The most distinctive residue at this site is a phenylalanine. It sits on a strand of the target among small and greasy neighbours, with a cluster of acidic side chains not far away. A binder here has two jobs: cover the aromatic ring and answer the negative charge. The target is a DUF1491 domain-containing protein from the bacterial family Hyphomonadaceae, and the binder is a minibinder of 78 residues. Every structure here, and every rise, fall or tie in the outcomes, is a computed estimate, not a measurement.

Target sequence: MPTQIWVEALIRRAQLAGAAGFVVHAGDAARGDVVIKVADLSGGARVYVPRTGMDGCRRFAALDAQGVGPDEASADDYFNRARQRDADVWLVEIEDPQGRHFLTEPVEP

Starting binder: QSYYKYYYEKYGGEFDAMSAVHVLDNAEIIGWSREEILKQFDRRRGKALKAAKGDEEKIKKIIELYEEVKKRIKEKYN

This is the structural model for those sequences.
Amino acid sequence: MPTQIWVEALIRRAQLAGAAGFVVHAGDAARGDVVIKVADLSGGARVYVPRTGMDGCRRFAALDAQGVGPDEASADDYFNRARQRDADVWLVEIEDPQGRHFLTEPVEP
Amino acid sequence: QSYYKYYYEKYGGEFDAMSAVHVLDNAEIIGWSREEILKQFDRRRGKALKAAKGDEEKIKKIIELYEEVKKRIKEKYN
């Protein structure tokens, strides 16, 4: 699945549940990597990045243990660093007071 | 069909201010009031300008896009 289509589907899932979705930076449409920020609109945020599972399937990990979050400023700092490292990366923000990420892949603790 | 896709094609996909156009898609799908749409629009504009960090070329493009989006908001939700 092209990255742009995957991102559009993620944002649509969020919107249908009443959460807002935004592309902060558009990366390579076919094969760009993705970084997902979920902001709770109360000053908190979490960042999710893709990982390869033991079965070779994609999953996501929250970056809490690496000091990204729980404040939105640290999540924004990570977004800036990711953008500088990889111009082809997609930076996606979901805004939801419940902090939902709407990912369909497994999410590691 | 979506506002994001229309503006993505118009601006070539490399324009970091694309989040403004999601205000239009979000508003339609979620059902935001006109007041909430304008509040969200102003907030996204502020974030985009802050991220540009004084880059005059980016700032000019952000202003142009956001003025176009604001006009659409006024026309559709007036």

The phenylalanine is the target's F22. Beside it on the strands lie A20, G21, V23 and V24, and the target's helices add Q4, E8, I11 and Q15 on one side and E72 and D76 on another. E93 and E95 complete the acidic patch. In the starting design, the binder's helix 1 brings Y4 and Y8 to the target's V23 and A26. Helix 2 lays H22, N26, I29 and I30 along the F22 strand and the Q15 helix, while helix 3 points R43, R44 and K47 at the acids. Replacements are tried on the best design so far, called the running best, which at first is the starting design.

The first candidate is S19P, near the start of the binder's helix 2, where the serine makes only slight contact with the target's F22 and V23. It scores far below the running best, which stays as it is. The model no longer places the binder reliably, so there are no contacts from which to read a reason.

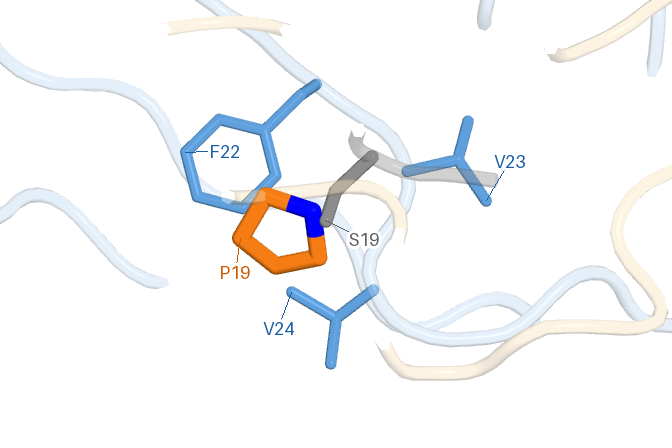
Close-up of S19P, with the old side chain in gray, the new one in orange and the target's F22, V23 and V24 in blue. Only one of the repeated predictions is pictured each time, with dashes for its possible hydrogen bonds; the text follows the consensus of the predictions, so the two can differ.

Next come two replacements together in helix 2, H22E and N26G. H22 lies against the target's G21, F22 and V23, while N26 hydrogen-bonds to Q15 and to the backbone of G21 and rests on A20. Predicted binding is much weaker, and the running best is kept. Again the model settles on no trustworthy placement. Glutamate puts a charge beside greasy residues and glycine removes a side chain that was bonding, so either could plausibly hurt, but the pair can't be separated.

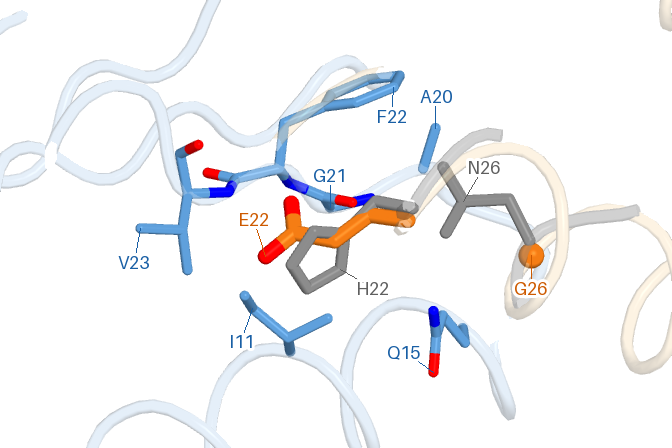
Close-up of H22E and N26G, laid onto the earlier design's pose, near the target's I11, Q15, A20, G21, F22 and V23.

Another pair follows: K5R in helix 1 and H22Q in helix 2. K5 has no steady partner on the target, and H22 has the same contacts as before. This candidate is predicted to stabilize the complex by a large margin, and it becomes the running best. R5 now forms a salt bridge with the target's E8, and Q22 keeps its contact with F22 and V23 while its side chain hydrogen-bonds to the backbone of V23. Y4 also reaches E8, and Y8 reaches Q4. An uncharged polar side chain probably suits the strand edge better than a charged one, though the gain belongs to the pair.

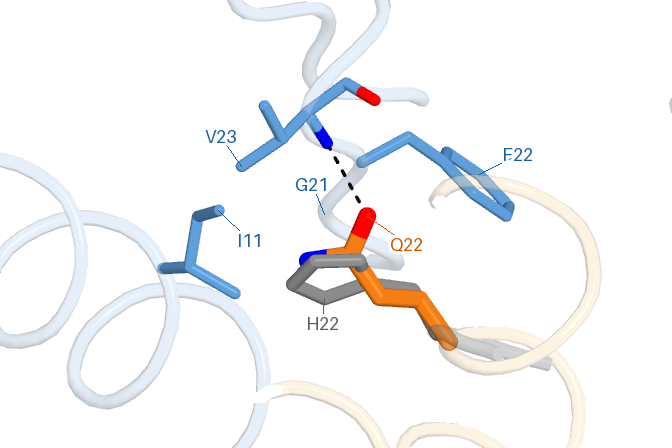
Close-up of H22Q near the target's I11, G21, F22 and V23.

K47G moves to helix 3. The lysine forms a salt bridge with the target's E72, although it also sits near K37, which carries the same charge. Predicted affinity decreases sharply, and the running best doesn't change. G47 has no steady contact with the target. Losing a positive charge that faced an acid is the likely cost, and glycine may also loosen the helix.

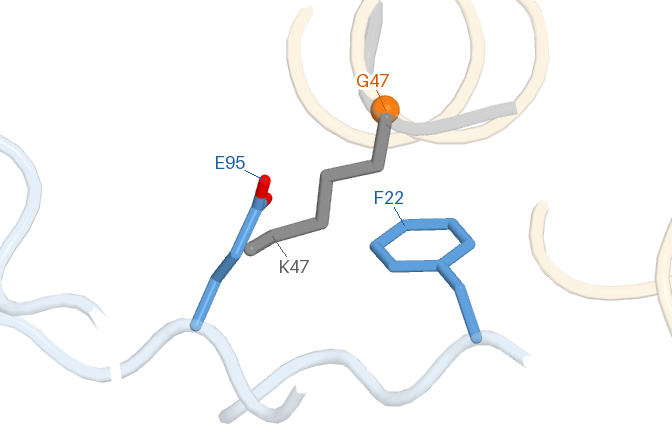
Close-up of K47G, with the old binder laid onto the new pose, near the target's F22 and E95.

The next candidate joins Y4H in helix 1 to I30S in helix 2. Y4 rests on the target's E8 and V23, and I30 on G18 and A20. The pair scores far below the running best and is dropped. H4 finds no steady contact, while S30 still touches G18 and hydrogen-bonds to the backbone of Q15 and A19. The R5 salt bridge with E8 disappears too. Swapping greasy surface for small polar groups may be part of the cause, but the two replacements share the blame.

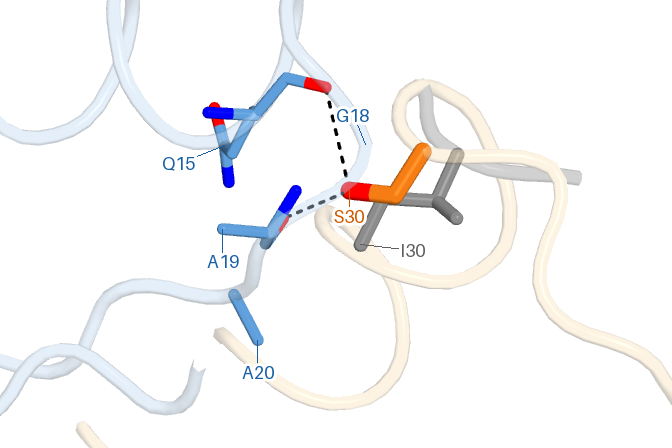
Close-up of I30S near the target's Q15, G18, A19 and A20.

R44L and K47F come together in helix 3. R44 covers the target's F22 and forms salt bridges with E93 and E95; K47 pairs with E72 and sits close to K37. The complex is predicted to be strongly destabilized, so the running best stands. The binder takes up a different pose, in which L44 lies against P2 and F47 against P2, I5, A29 and A30. Two positive charges are gone from a site rich in acids, which probably matters, although the changed pose makes a residue-by-residue account unsafe.

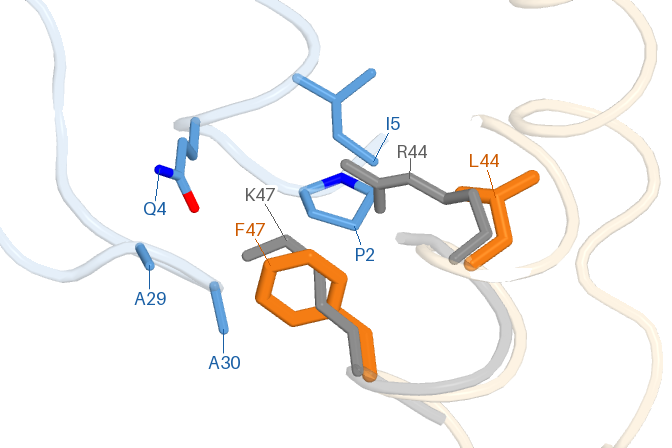
Close-up of K47F and R44L, with the old binder laid onto the new pose, near the target's P2, Q4, I5, A29 and A30.

Q40R is also in helix 3, where the glutamine makes only light contact with the target's F22 and E95. Predicted binding is stronger, and R40 is carried forward in the new running best. The arginine forms a salt bridge with E95, a sensible match of opposite charges. Other contacts shift as well: the binder's D16 and D25 now meet V24 and Q15, while R5 loses E8 and Y8 loses Q4.

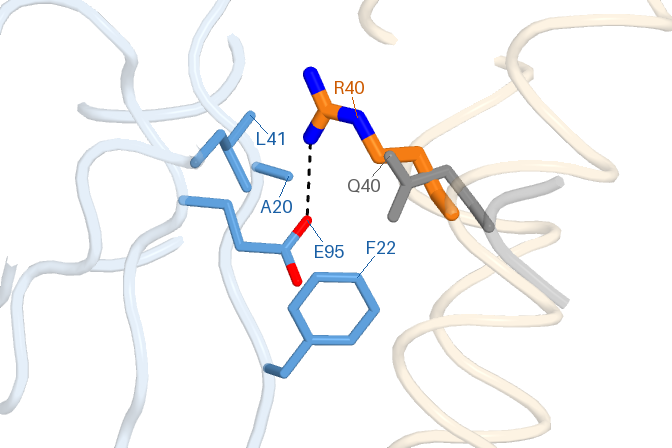
Close-up of Q40R near the target's A20, F22, L41 and E95.

D16Q tests the loop before helix 2, where the aspartate lies against the target's V24. The candidate scores level with the running best, which is kept. Q16 makes only a weak contact with V24, and D25 loses its hydrogen bond to Q15. Neither contact seems to carry much weight in the prediction.

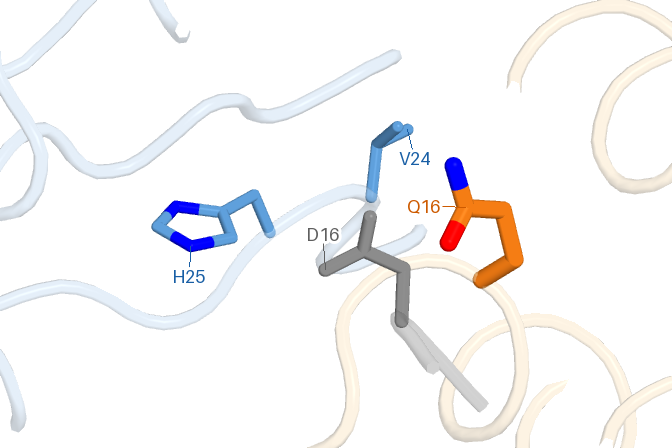
Close-up of D16Q near the target's V24 and H25.

R43S removes an arginine that, in the running best, forms salt bridges with the target's E72, E93 and E95 and lies against L41, with K37 as an awkward like-charged neighbour. Predicted affinity is essentially unchanged, and the running best stays. S43 has no steady contact, but K47 gains a salt bridge with E93 and R5 recovers its link to E8. The remaining positive side chains may make up for the missing one.

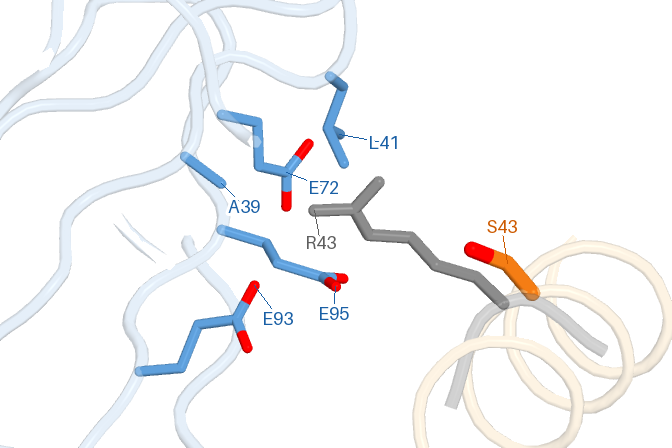
Close-up of R43S near the target's A39, L41, E72, E93 and E95.

N26R returns to the middle of helix 2. The asparagine still hydrogen-bonds to the target's Q15 and to the backbone of G21, and rests on A20. The replacement scores below the running best and is set aside. R26 keeps the bond to the backbone of G21 and lies against Q15 and F22, but it loses the hydrogen bond to Q15. A long, charged side chain is probably a poorer fit for this small polar spot.

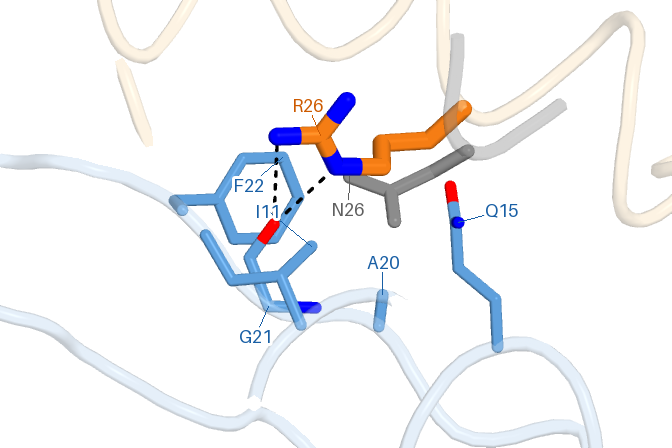
Close-up of N26R near the target's I11, Q15, A20, G21 and F22.

S19T makes a small change at a position that, in the running best, touches the target's F22 and hydrogen-bonds to the backbone of V23. The result is a near tie, and the serine stays. T19 keeps the F22 contact without the hydrogen bond, so that bond appears to add little to the prediction.

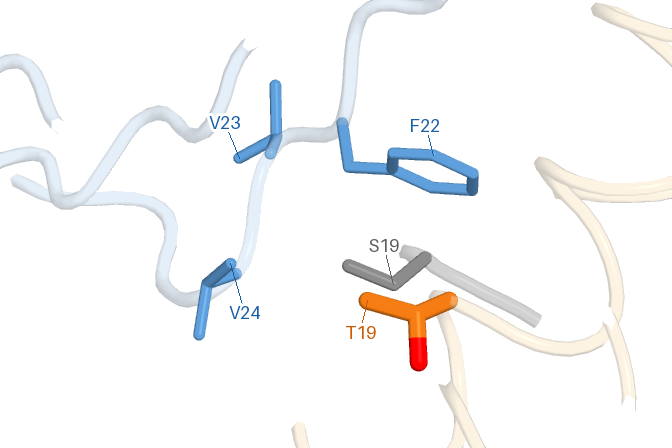
Close-up of S19T near the target's F22, V23 and V24.

S19P is now tried again, this time with R5, Q22 and R40 in place. The serine has the same two contacts, with F22 and the backbone of V23. This time the candidate is predicted to stabilize the complex, and P19 joins the running best. The proline lies against F22, R5 again pairs with E8, and Y8 again meets Q4. Proline's greasy ring suits an aromatic neighbour, but the contacts don't explain why the same replacement did so badly on the starting design. Its effect evidently depends on the rest of the binder.

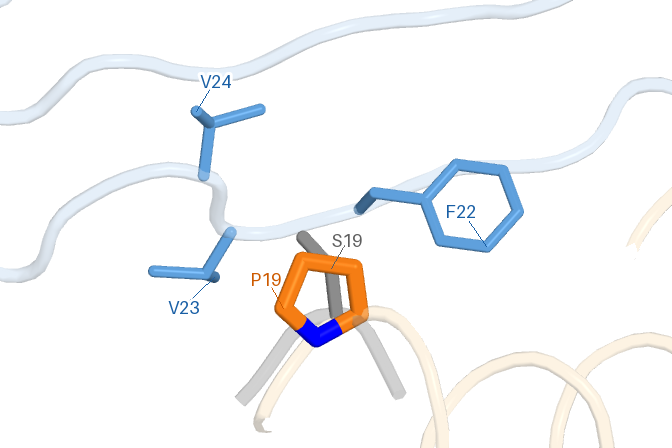
Close-up of S19P on the later design, near the target's F22, V23 and V24.

D25P and R43K are tried as a pair. D25 only grazes the target's Q15, while R43 has its salt bridges to E72, E93 and E95 and its contact with L41. Predicted binding is much weaker, and the running best is kept. K43 holds on to E72 and E95, P25 still only grazes Q15, and the pose shifts so that Y4 and R5 lose their contacts in helix 1. Proline inside a helix can disturb it, which makes D25P a suspect, but nothing here isolates it.

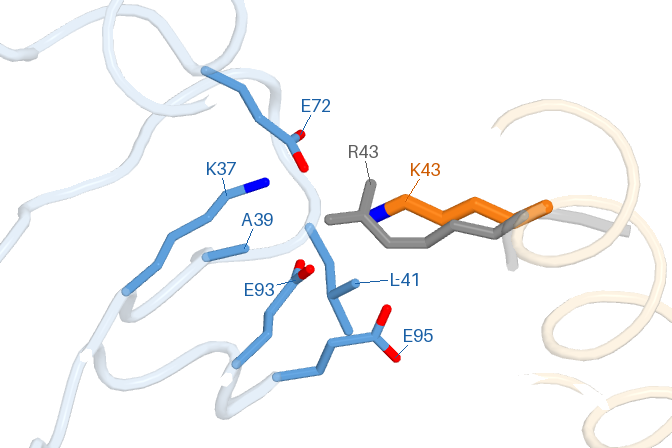
Close-up of R43K near the target's K37, A39, L41, E72, E93 and E95.

R44Y replaces the arginine that covers the target's F22 and forms salt bridges with E93 and E95. The candidate scores far below the running best and goes no further. Y44 does touch all three residues and hydrogen-bonds to both glutamates, yet Y4 and R5 lose their contacts with E8 and V23. Tyrosine brings no positive charge to face the two acids, and that is the likeliest loss.

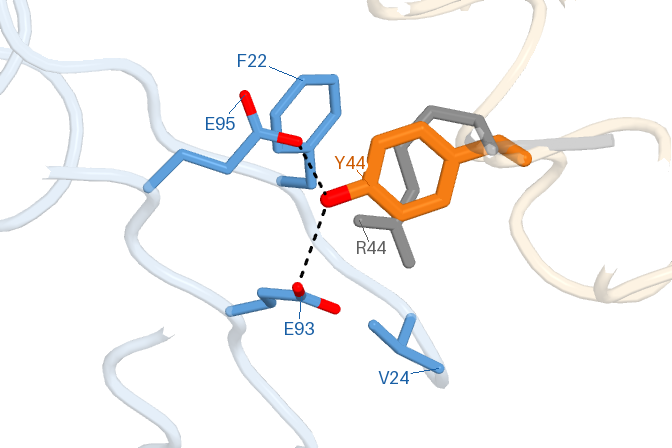
Close-up of R44Y near the target's F22, V24, E93 and E95.

N26D keeps almost the same size at a position whose asparagine bonds to the target's Q15 and the backbone of G21 and rests on A20. The complex is predicted to be destabilized, and N26 remains. D26 only grazes Q15 and A20, and the pose shifts, with Y4 and R5 losing their contacts. Aspartate adds a negative charge and lacks the amide's N–H groups, so it probably can't replace asparagine's bonding.

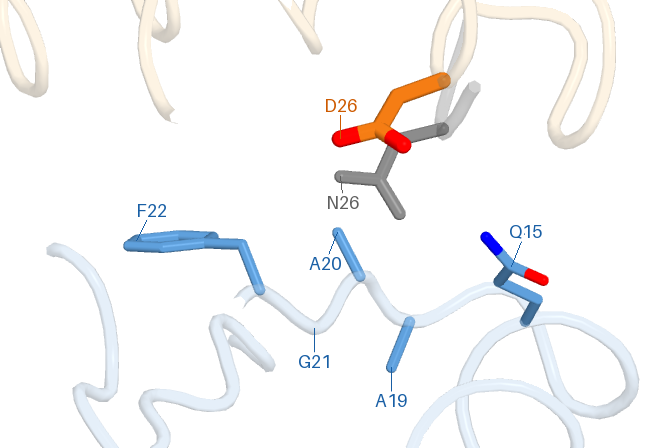
Close-up of N26D near the target's Q15, A19, A20, G21 and F22.

I29F enlarges a greasy side chain in helix 2 that lies against the target's Q15. Predicted affinity holds steady, and the running best is unchanged. F29 reaches R12 and L16 as well as Q15, but the extra contact surface brings no predicted benefit.

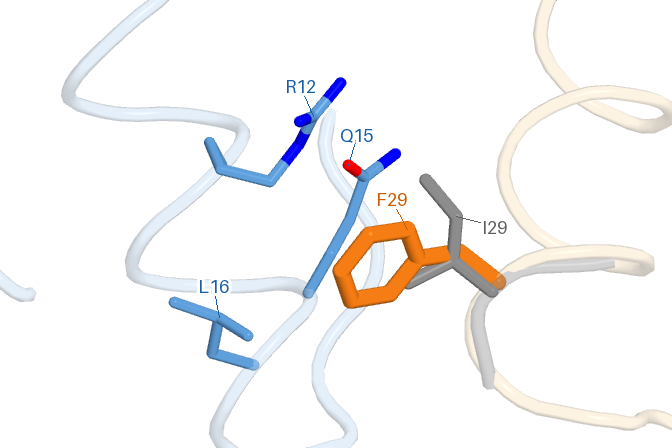
Close-up of I29F near the target's R12, Q15 and L16.

R5F swaps out the arginine that forms a salt bridge with the target's E8. Predicted binding is weaker, so R5 stays. F5 has no steady contact with the target, and Y4 loses its hold on E8. An uncharged ring can't pair with the glutamate as arginine does, which probably explains much of the drop.

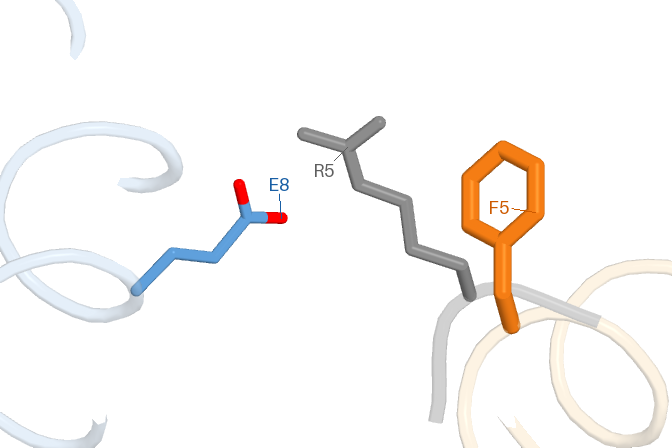
Close-up of R5F near the target's E8.

N26W puts a large aromatic side chain where the asparagine bonds to the target's Q15 and the backbone of G21 and rests on A20. It scores far below the running best and is rejected. W26 touches more of the target, including I11 and F22, and still bonds to the backbone of G21. It loses the hydrogen bond to Q15, however, and nearby contacts from R5, Q22 and I30 disappear. The side chain is probably too bulky for this spot.

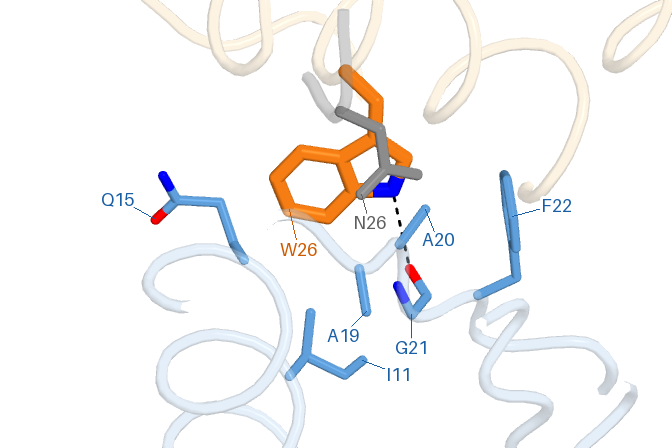
Close-up of N26W near the target's I11, Q15, A19, A20, G21 and F22.

Y4V trims the helix 1 tyrosine that rests on the target's E8 and V23. Predicted affinity decreases, and Y4 is kept. V4 has no steady contact, and the contacts of R5 with E8 and Y8 with Q4 go as well. Valine is likely too small to do the tyrosine's work.

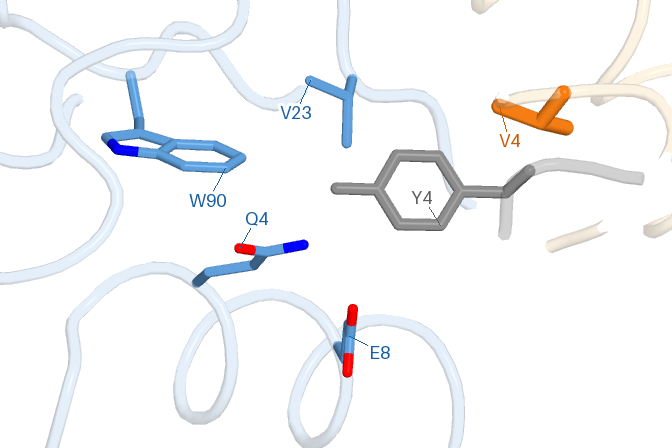
Close-up of Y4V near the target's Q4, E8, V23 and W90.

That was the last candidate. The best design overall is the one that carries K5R, H22Q, Q40R and S19P, and its predicted binding is far stronger than that of the starting design.

Final binder: QSYYRYYYEKYGGEFDAMPAVQVLDNAEIIGWSREEILKRFDRRRGKALKAAKGDEEKIKKIIELYEEVKKRIKEKYN

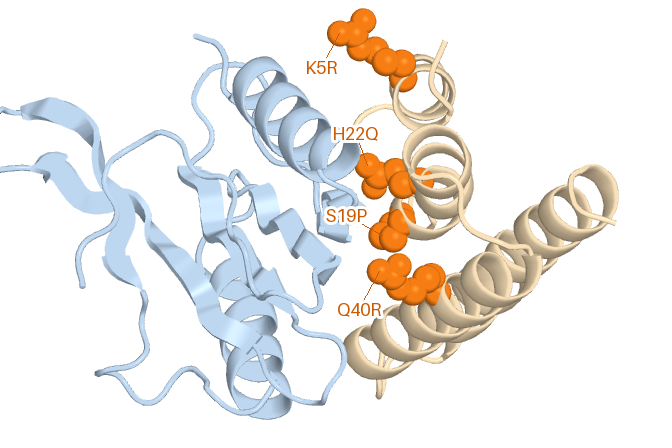
The whole final complex, with the target in pale blue, the binder in pale orange and the side chains that differ from the start as orange spheres.

What this target wants, according to the predictions, is a binder that covers F22 and its strand while setting positive charge against the acids. In helix 3, arginine is favored at position 44, where tyrosine fails despite touching the same residues, and at position 40, where it reaches E95. Position 47 favors lysine over glycine. Arginine at 43 looks dispensable, since serine does about as well there, while lysine was only seen alongside another replacement.

In helix 2, position 26 wants asparagine: arginine, aspartate and tryptophan all score lower, so added charge or bulk is best avoided there. Glutamine at 22 is a good choice, though its gain arrived together with K5R. Position 19 accepts serine or threonine and favors proline, but only in the later design. Position 29 tolerates either isoleucine or phenylalanine. I30 lies against G18, A19 and A20, and its worth remains uncertain because its only replacement came with another.

In helix 1, the predictions favor a tyrosine at 4 to cover E8 and V23, and an arginine at 5 to pair with E8. The broader lesson is that more contact isn't always better here: the predictions reward matching charge and size to each spot, and a replacement that fails in one design may deserve a second try in another.